Designing a minibinder against a DUF4304 domain

The site on this DUF4304 domain-containing protein from Erysipelotrichales is mostly loop, with greasy and aromatic side chains set among charged and amide groups. A helical binder must cover the former without leaving the latter buried and unpartnered. All structures and effects here come from computation, and none has been confirmed by experiment.

Target sequence: MKKKMSEQERKALQVKLRDLEELYAAGYRFVARNQSGELRAYKRKPYKEINFWFSNGYGQGYAITIRHDMFDMLNWNDQEPAHIKKAIESIRMQLEGNE

Starting 93-residue binder: MVKELLEEYSKKEPLWNSPKFKKFKKELKKSGISDPFKAARKAGLTADEFVFANVMAFFERVKRNPSLKPTKEDVEYALQKAKEAGELYRKSQ

Predicted starting complex, target first:
């Protein structure tokens, strides 16, 4: 019998959803994890440099370091950044489809 | 500071285009930048040379893309990441 989502897991997803919605509202659209493990959100699509992701833009207003556990599945082997909107939609489906 | 750094690192382009660093860039392309330590080992880079490679790659991208206008903070971030990468590479050897 498969284990259902615990109350603790549900609350953790709800916190992630709230935080992602706030990032999206502030204009962030992409997330990528540097080789170091540092996770950053970007307003414009970032590129991979040798050991970190960088986005063209104007300073601090285009990127922000975020909590490392917001995207546990992201790692440096990824060739493309994650989309915040798709992550939001995925979490909403998990919360709705899991009791 | 950004313009001065670009000029300083432009003077180092002959080294960046030397056979050792050309091999490094070729090995990076093969891996899709997923394993830069492997590329550095195959090219025989020291940790300091790996830091140099990270810095030169960043400034080369800025130079080739005029729409990129990194702030002082962006440059400081890139330089710190290059230093961090060299420390990680040294430990991996």

Each mutant is built on and compared with the parent, the best design so far. Replacements are always in the binder, and target residues are labelled as such.

Mutant 1. Q: Phe37 grazes target Gln35, and Ala53 target Ile50. Tyr77 hydrogen-bonds to target Asn34 and Glu38 and lies against Arg40 and Phe52. Would p.Phe37Ile/p.Ala53Asp/p.Tyr77Phe be expected to raise or lower binding? A: Lower it, most likely. No reliable complex emerges. Losing the tyrosine hydroxyl and putting a charge beside target Ile50 are both plausible causes.

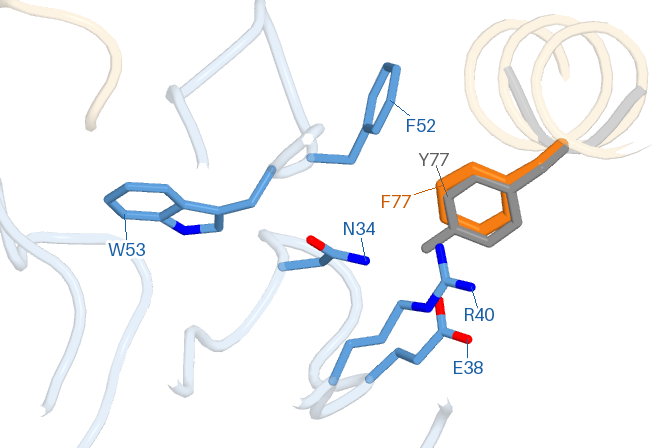
p.Tyr77Phe, overlaid on the parent's pose, near target Asn34, Glu38, Arg40 and Phe52 (old side chain gray, new orange, target blue). These views use one predicted model apiece and draw its polar contacts as dashes; the description keeps to bonds found in a majority of the models.

Mutant 2. Q: Phe58 rests on target Phe54 and Leu68 on target Asn56, while Glu84 has no lasting contact. How would binding shift with p.Phe58Tyr/p.Leu68Ile/p.Glu84Pro? A: It would likely weaken, and the placement becomes uncertain. Proline may disrupt helix 5, though the other replacements could contribute.

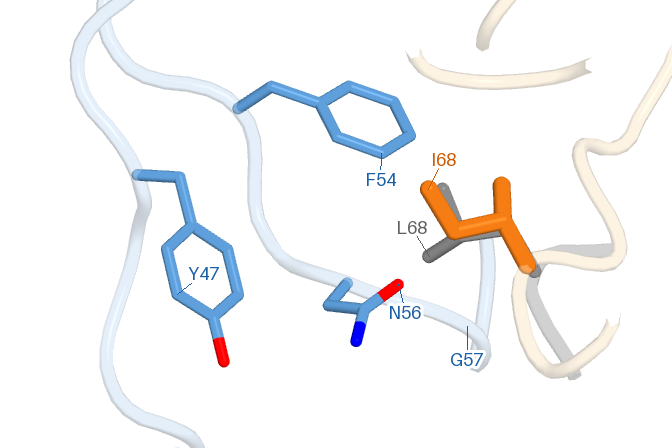
p.Leu68Ile near target Tyr47, Phe54 and Asn56.

Mutant 3. Q: Phe37 skims target Gln35, Asp74 meets target Phe54, and Ala85 meets target Asn51. Is p.Phe37Lys/p.Asp74Asn/p.Ala85Asp an upgrade or a downgrade? A: A predicted downgrade, without a dependable pose. All three alter charge near the target, and their effects cannot be separated.

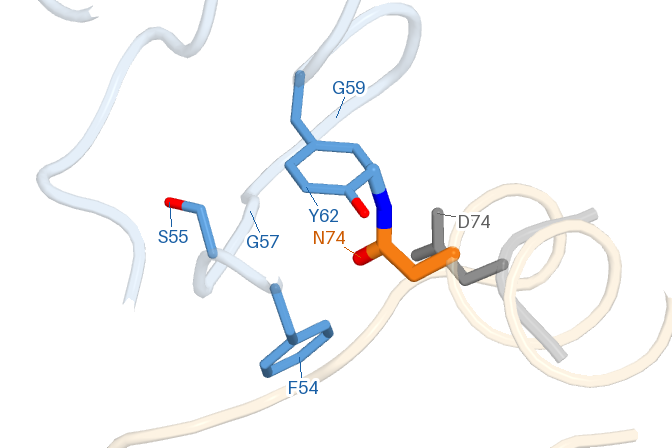
p.Asp74Asn near target Phe54, Ser55 and Gly57.

Mutant 4. Q: Loop residue Gly32 has no steady partner, and Ala57 in helix 4 touches target Ile50. Should p.Gly32Asn/p.Ala57Ser raise or lower binding? A: Raise it, most likely, and this becomes the parent. Asn32 lies against target Gln79 and makes backbone and side-chain hydrogen bonds to it. Ser57 keeps the Ile50 contact and hydrogen-bonds to target Glu49. Both add polar partners with little bulk, which may explain the gain.

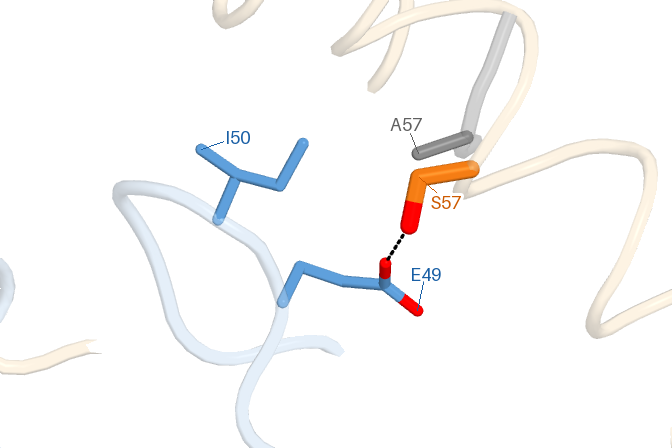
p.Ala57Ser beside target Glu49 and Ile50.

Mutant 5. Q: Leu68 now touches target Tyr47 and Asn56. Lys81 forms a salt bridge with target Glu38 and leans on Phe52. How would binding respond to p.Leu68Val/p.Lys81Ile? A: It would probably weaken, with no convincing placement. Isoleucine cannot pair with a carboxylate, and valine has less reach than leucine; either could matter.

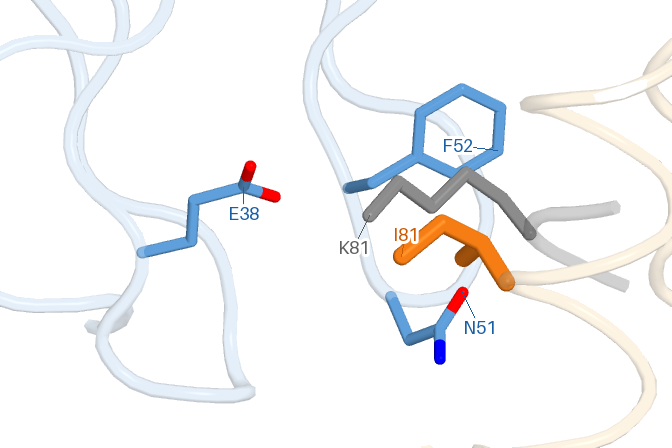
p.Lys81Ile near target Glu38 and Phe52.

Mutant 6. Q: Phe24 in helix 2 covers target Ile50, and loop residue Ser34 brushes target Lys48, Trp76, Asn77 and Gln79. Is p.Phe24Lys/p.Ser34Gln an upgrade or a downgrade? A: A large predicted downgrade, leaving the complex unresolved. Lysine puts charge into a greasy contact, and glutamine may crowd the loop.

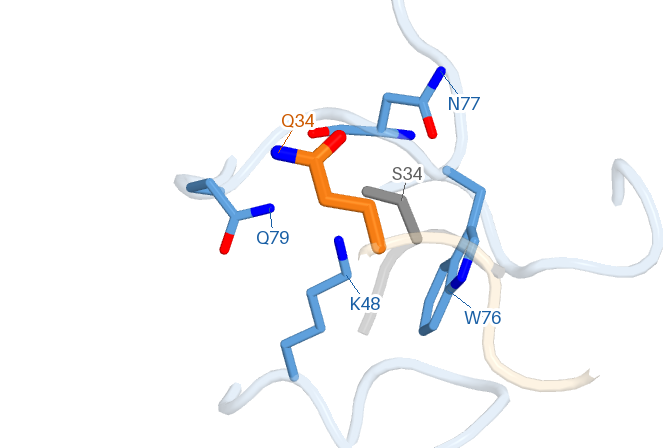
p.Ser34Gln near target Lys48, Trp76, Asn77 and Gln79.

Mutant 7. Q: Phe50 presses on target Ile50, and Ala85 on target Asn51. Would p.Phe50Glu/p.Ala85Leu be expected to raise or lower binding? A: Lower it sharply, most likely. No trustworthy pose is found. A carboxylate makes a poor cover for isoleucine, and leucine may be too large at 85.

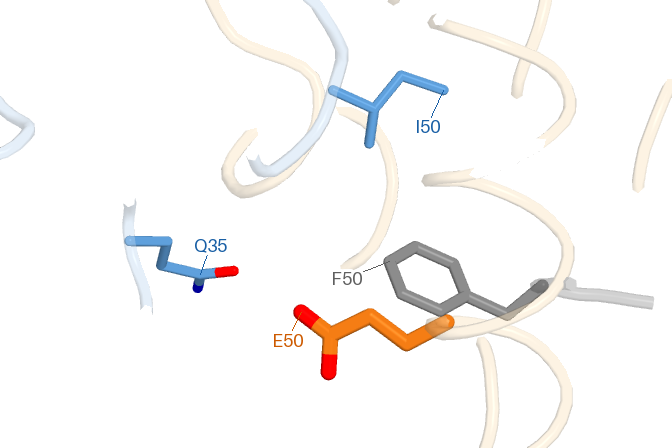
p.Phe50Glu, overlaid on the parent's pose, near target Gln35 and Ile50.

Mutant 8. Q: Leu15 lies off the interface. Ile33 touches target Ile50 and makes a backbone hydrogen bond to Trp76. How would binding shift with p.Leu15Ile/p.Ile33Leu? A: It would probably stay about the same, so the parent is kept. Leu33 trades target Ile50 for Lys48 but retains the backbone bond, which needs no particular side chain.

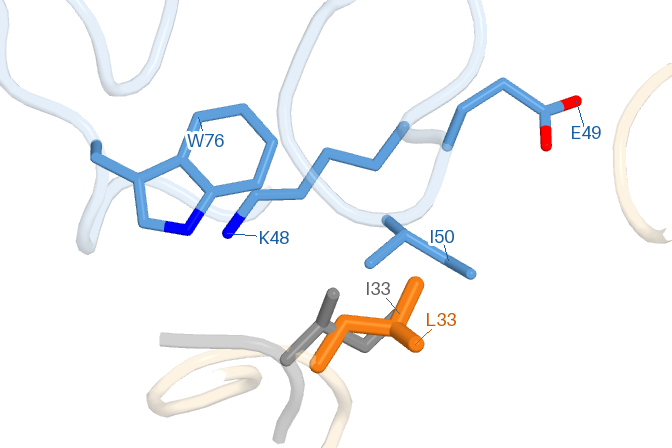
p.Ile33Leu among target Lys48, Ile50 and Trp76.

Mutant 9. Q: Arg61 lies along target Tyr47 and Glu49, salt-bridges Glu49 and hydrogen-bonds to the Lys48 backbone. Lys81 pairs with target Glu38 beside Phe52. Is p.Arg61Lys/p.Lys81His an upgrade or a downgrade? A: A downgrade, as modelled. Lys61 keeps its salt bridge but loses the backbone bond. His81, shorter and mostly neutral, keeps only target Phe52. As in mutant 5, the missing Glu38 pairing is a suspect.

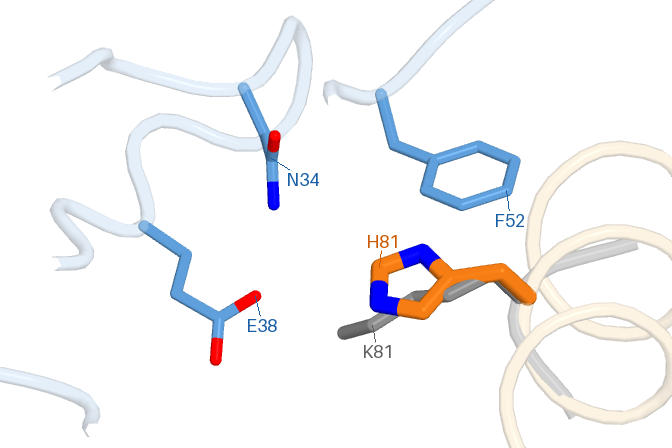
p.Lys81His near target Glu38 and Phe52.

Mutant 10. Q: Arg61 engages target Tyr47, Lys48 and Glu49, and Leu68 target Tyr47 and Asn56. Should p.Arg61Phe/p.Leu68Lys raise or lower binding? A: Neither; it would likely leave binding unchanged, and the parent stays. Phe61 settles against target Tyr47 and Phe54, while binder Arg64 takes over the Glu49 salt bridge. Lys68 touches target Tyr58 but approaches the like-charged Arg44. Gains and losses appear to cancel.

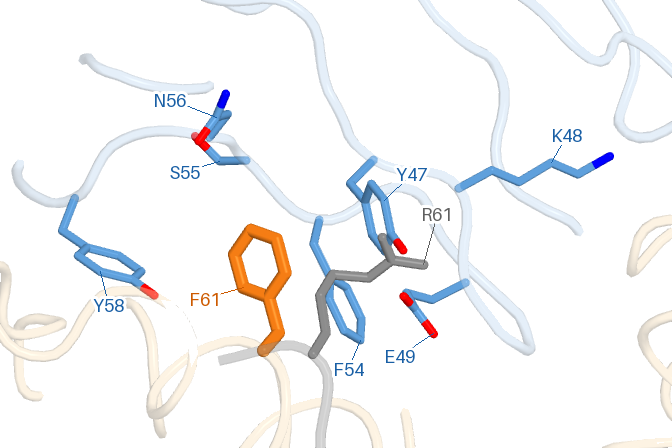
p.Arg61Phe near target Tyr47, Glu49 and Phe54.

Mutant 11. Q: Ser34 lightly meets target Lys48, Trp76, Asn77 and Gln79, and Ser67 skims target Tyr58. How would binding shift with p.Ser34Tyr/p.Ser67Ile? A: It would likely weaken greatly, with no credible docking. Together with mutant 6, this suggests little room at 34, though neither isolates that position.

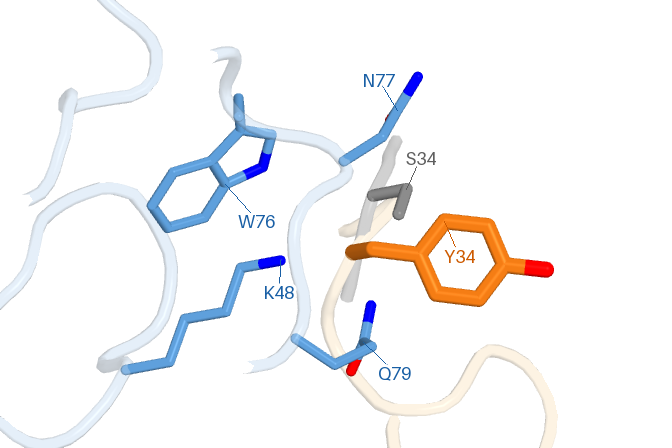
p.Ser34Tyr near target Lys48, Trp76, Asn77 and Gln79.

Mutant 12. Q: Arg61 bonds to target Lys48 and Glu49, and Leu68 rests on target Tyr47 and Asn56. Is p.Arg61Ile/p.Leu68Arg an upgrade or a downgrade? A: A computed downgrade, with the pose in doubt. Isoleucine offers neither arginine's polar bonds nor the ring tolerated in mutant 10, which may leave nothing to offset a positive charge near target Arg44.

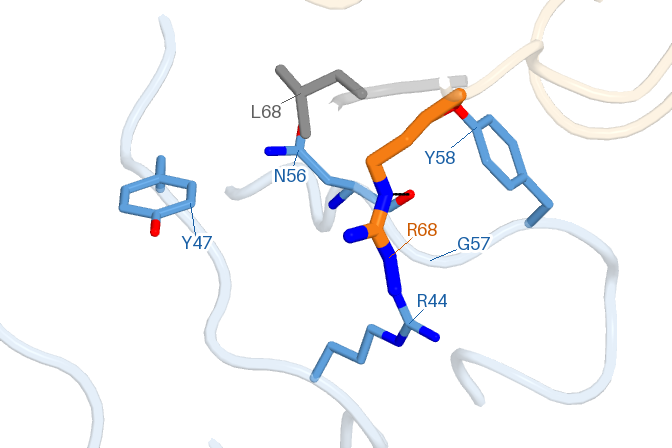
p.Leu68Arg near target Arg44, Tyr47 and Asn56.

Mutant 13. Q: Asp74 in helix 5 touches target Phe54 and Asn56, while Lys25 and Leu88 have no regular partners. Would p.Lys25Arg/p.Asp74Glu/p.Leu88Arg be expected to raise or lower binding? A: Raise it greatly, most likely, giving a new parent. Arg88 hydrogen-bonds to target Gln35 and lies on Ser36. Glu74 keeps target Phe54, Arg25 stays clear, and binder Asn54 gains a hydrogen bond to target Asn51. Longer polar side chains seem to extend the interface, but no single replacement can be credited.

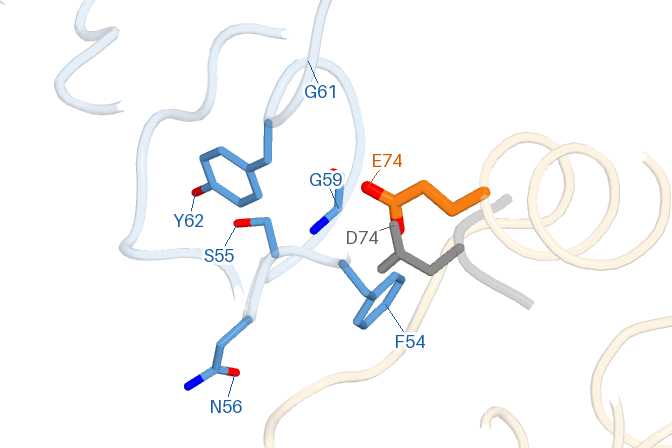
p.Asp74Glu near target Phe54, Ser55 and Asn56.

Mutant 14. Q: Phe58 in helix 4 contacts target Phe54, and Val75 has no steady contact. How would binding shift with p.Phe58Ile/p.Val75Ile? A: It would probably strengthen, and both replacements carry forward. Ile58 meets target Glu49, Phe52 and Phe54, while Ile75 remains off the interface. Binder Ala78 reaches target Phe54 and Glu73 reaches Gln60, although Asn32 keeps only its backbone bond. A smaller side chain at 58 may let the helices sit closer.

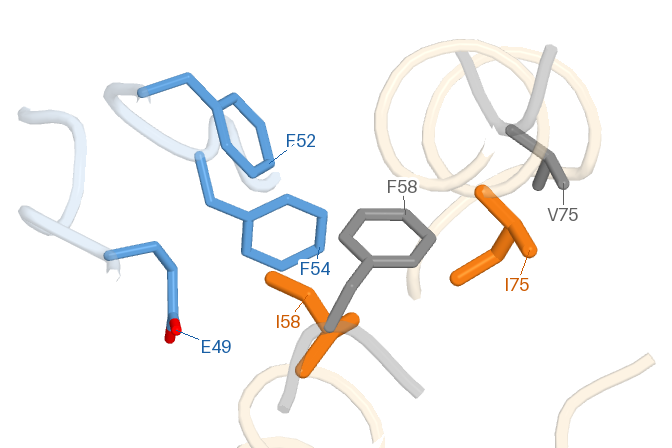
p.Phe58Ile/p.Val75Ile with target Glu49, Phe52 and Phe54.

Mutant 15. Q: Asn32 makes a backbone bond to target Gln79, and Ser57 bonds to target Glu49 beside Ile50. Is p.Asn32Gly/p.Ser57Ala an upgrade or a downgrade? A: A predicted downgrade. Ala57 still touches target Ile50, but both hydrogen bonds vanish, as does the one from binder Arg61 to the target Lys48 backbone. This reversal of mutant 4 supports the value of the pair.

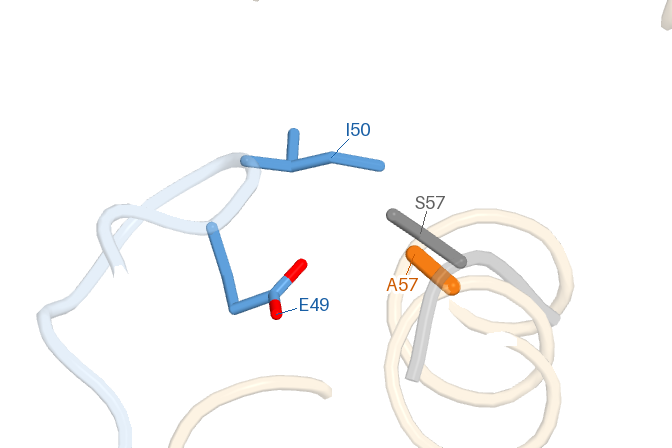
p.Ser57Ala beside target Glu49 and Ile50.

Mutant 16. Q: Phe50 covers target Ile50, Ser67 grazes target Tyr58, and Leu68 spans target Tyr47 and Asn56. Should p.Phe50Trp/p.Ser67Met/p.Leu68Thr raise or lower binding? A: Lower it, most likely. Trp50 gains no new partner, Met67 makes no lasting contact, and Thr68 keeps only target Asn56. Binder Ala78 also leaves target Phe54, so thinner coverage of the aromatic rings may be responsible.

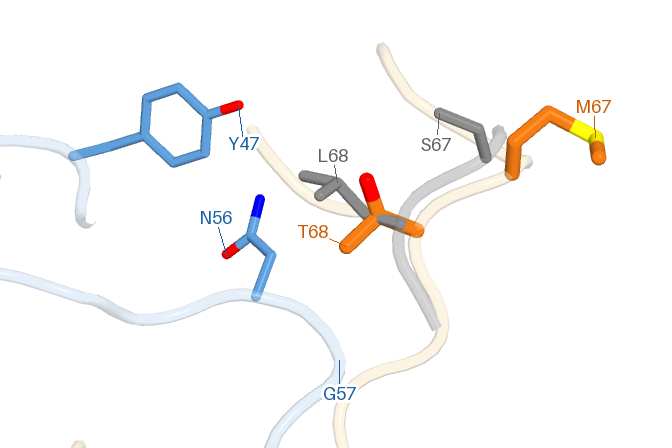
p.Ser67Met/p.Leu68Thr near target Tyr47, Asn56 and Gly57.

Mutant 17. Q: Leu28 and Ser57 touch target Ile50, Ser57 also bonds to Glu49, and Glu73 meets target Gln60. How would binding shift with p.Leu28Met/p.Ser57Ala/p.Glu73Arg? A: It would likely weaken greatly. Met28 and Ala57 still reach target Ile50, but Arg73 loses Gln60. The serine's bond and Arg61's bond to the target backbone disappear again, even as Asn32 regains contacts with target Gln79. This points to Ser57, though the contacts do not explain why the drop exceeds that of mutant 15.

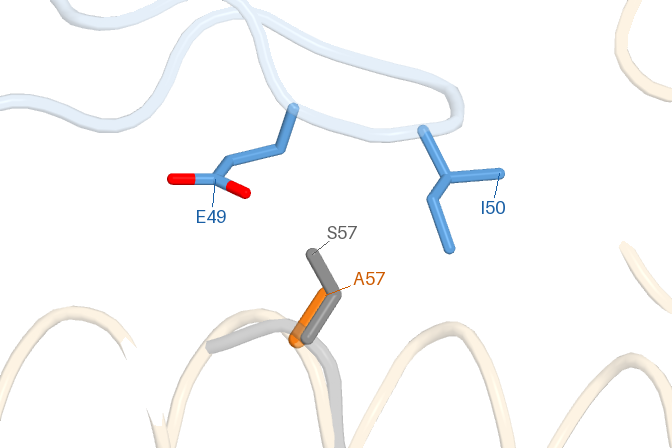
p.Ser57Ala with target Glu49 and Ile50.

The best design overall is mutant 14, which has a confidently modelled interface and is predicted to bind far better than the start. It carries p.Lys25Arg/p.Gly32Asn/p.Ala57Ser/p.Phe58Ile/p.Asp74Glu/p.Val75Ile/p.Leu88Arg.

Final sequence: MVKELLEEYSKKEPLWNSPKFKKFRKELKKSNISDPFKAARKAGLTADEFVFANVMSIFERVKRNPSLKPTKEEIEYALQKAKEAGERYRKSQ

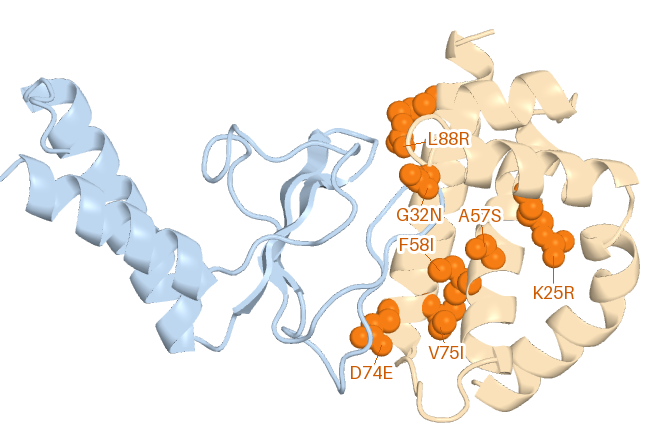
The final complex, with the target pale blue, the binder pale orange and side chains that differ from the start as orange spheres.

What does this target want? The predictions favor a greasy cradle for target Ile50, built from binder Phe24, Leu28, Ile33 and Phe50, with compact Ile58 and Ala78 against target Phe52 and Phe54, and Leu68 against Tyr47.

Around these they favor matched polar partners. Target Glu49 takes binder Ser57 and a positive side chain such as Arg61, and target Glu38 takes Tyr77 and Lys81. At the edges, binder Asn32 bonds to target Gln79, Glu74 to the Gly57 backbone, and Arg88 to Gln35.

They disfavor charge in the Ile50 cradle, bulk at binder position 34, anything larger than alanine tried at 85, proline within helix 5, and removing the partners of target Glu38 and Glu49. Because every mutant combines replacements, these single-position preferences remain inferences.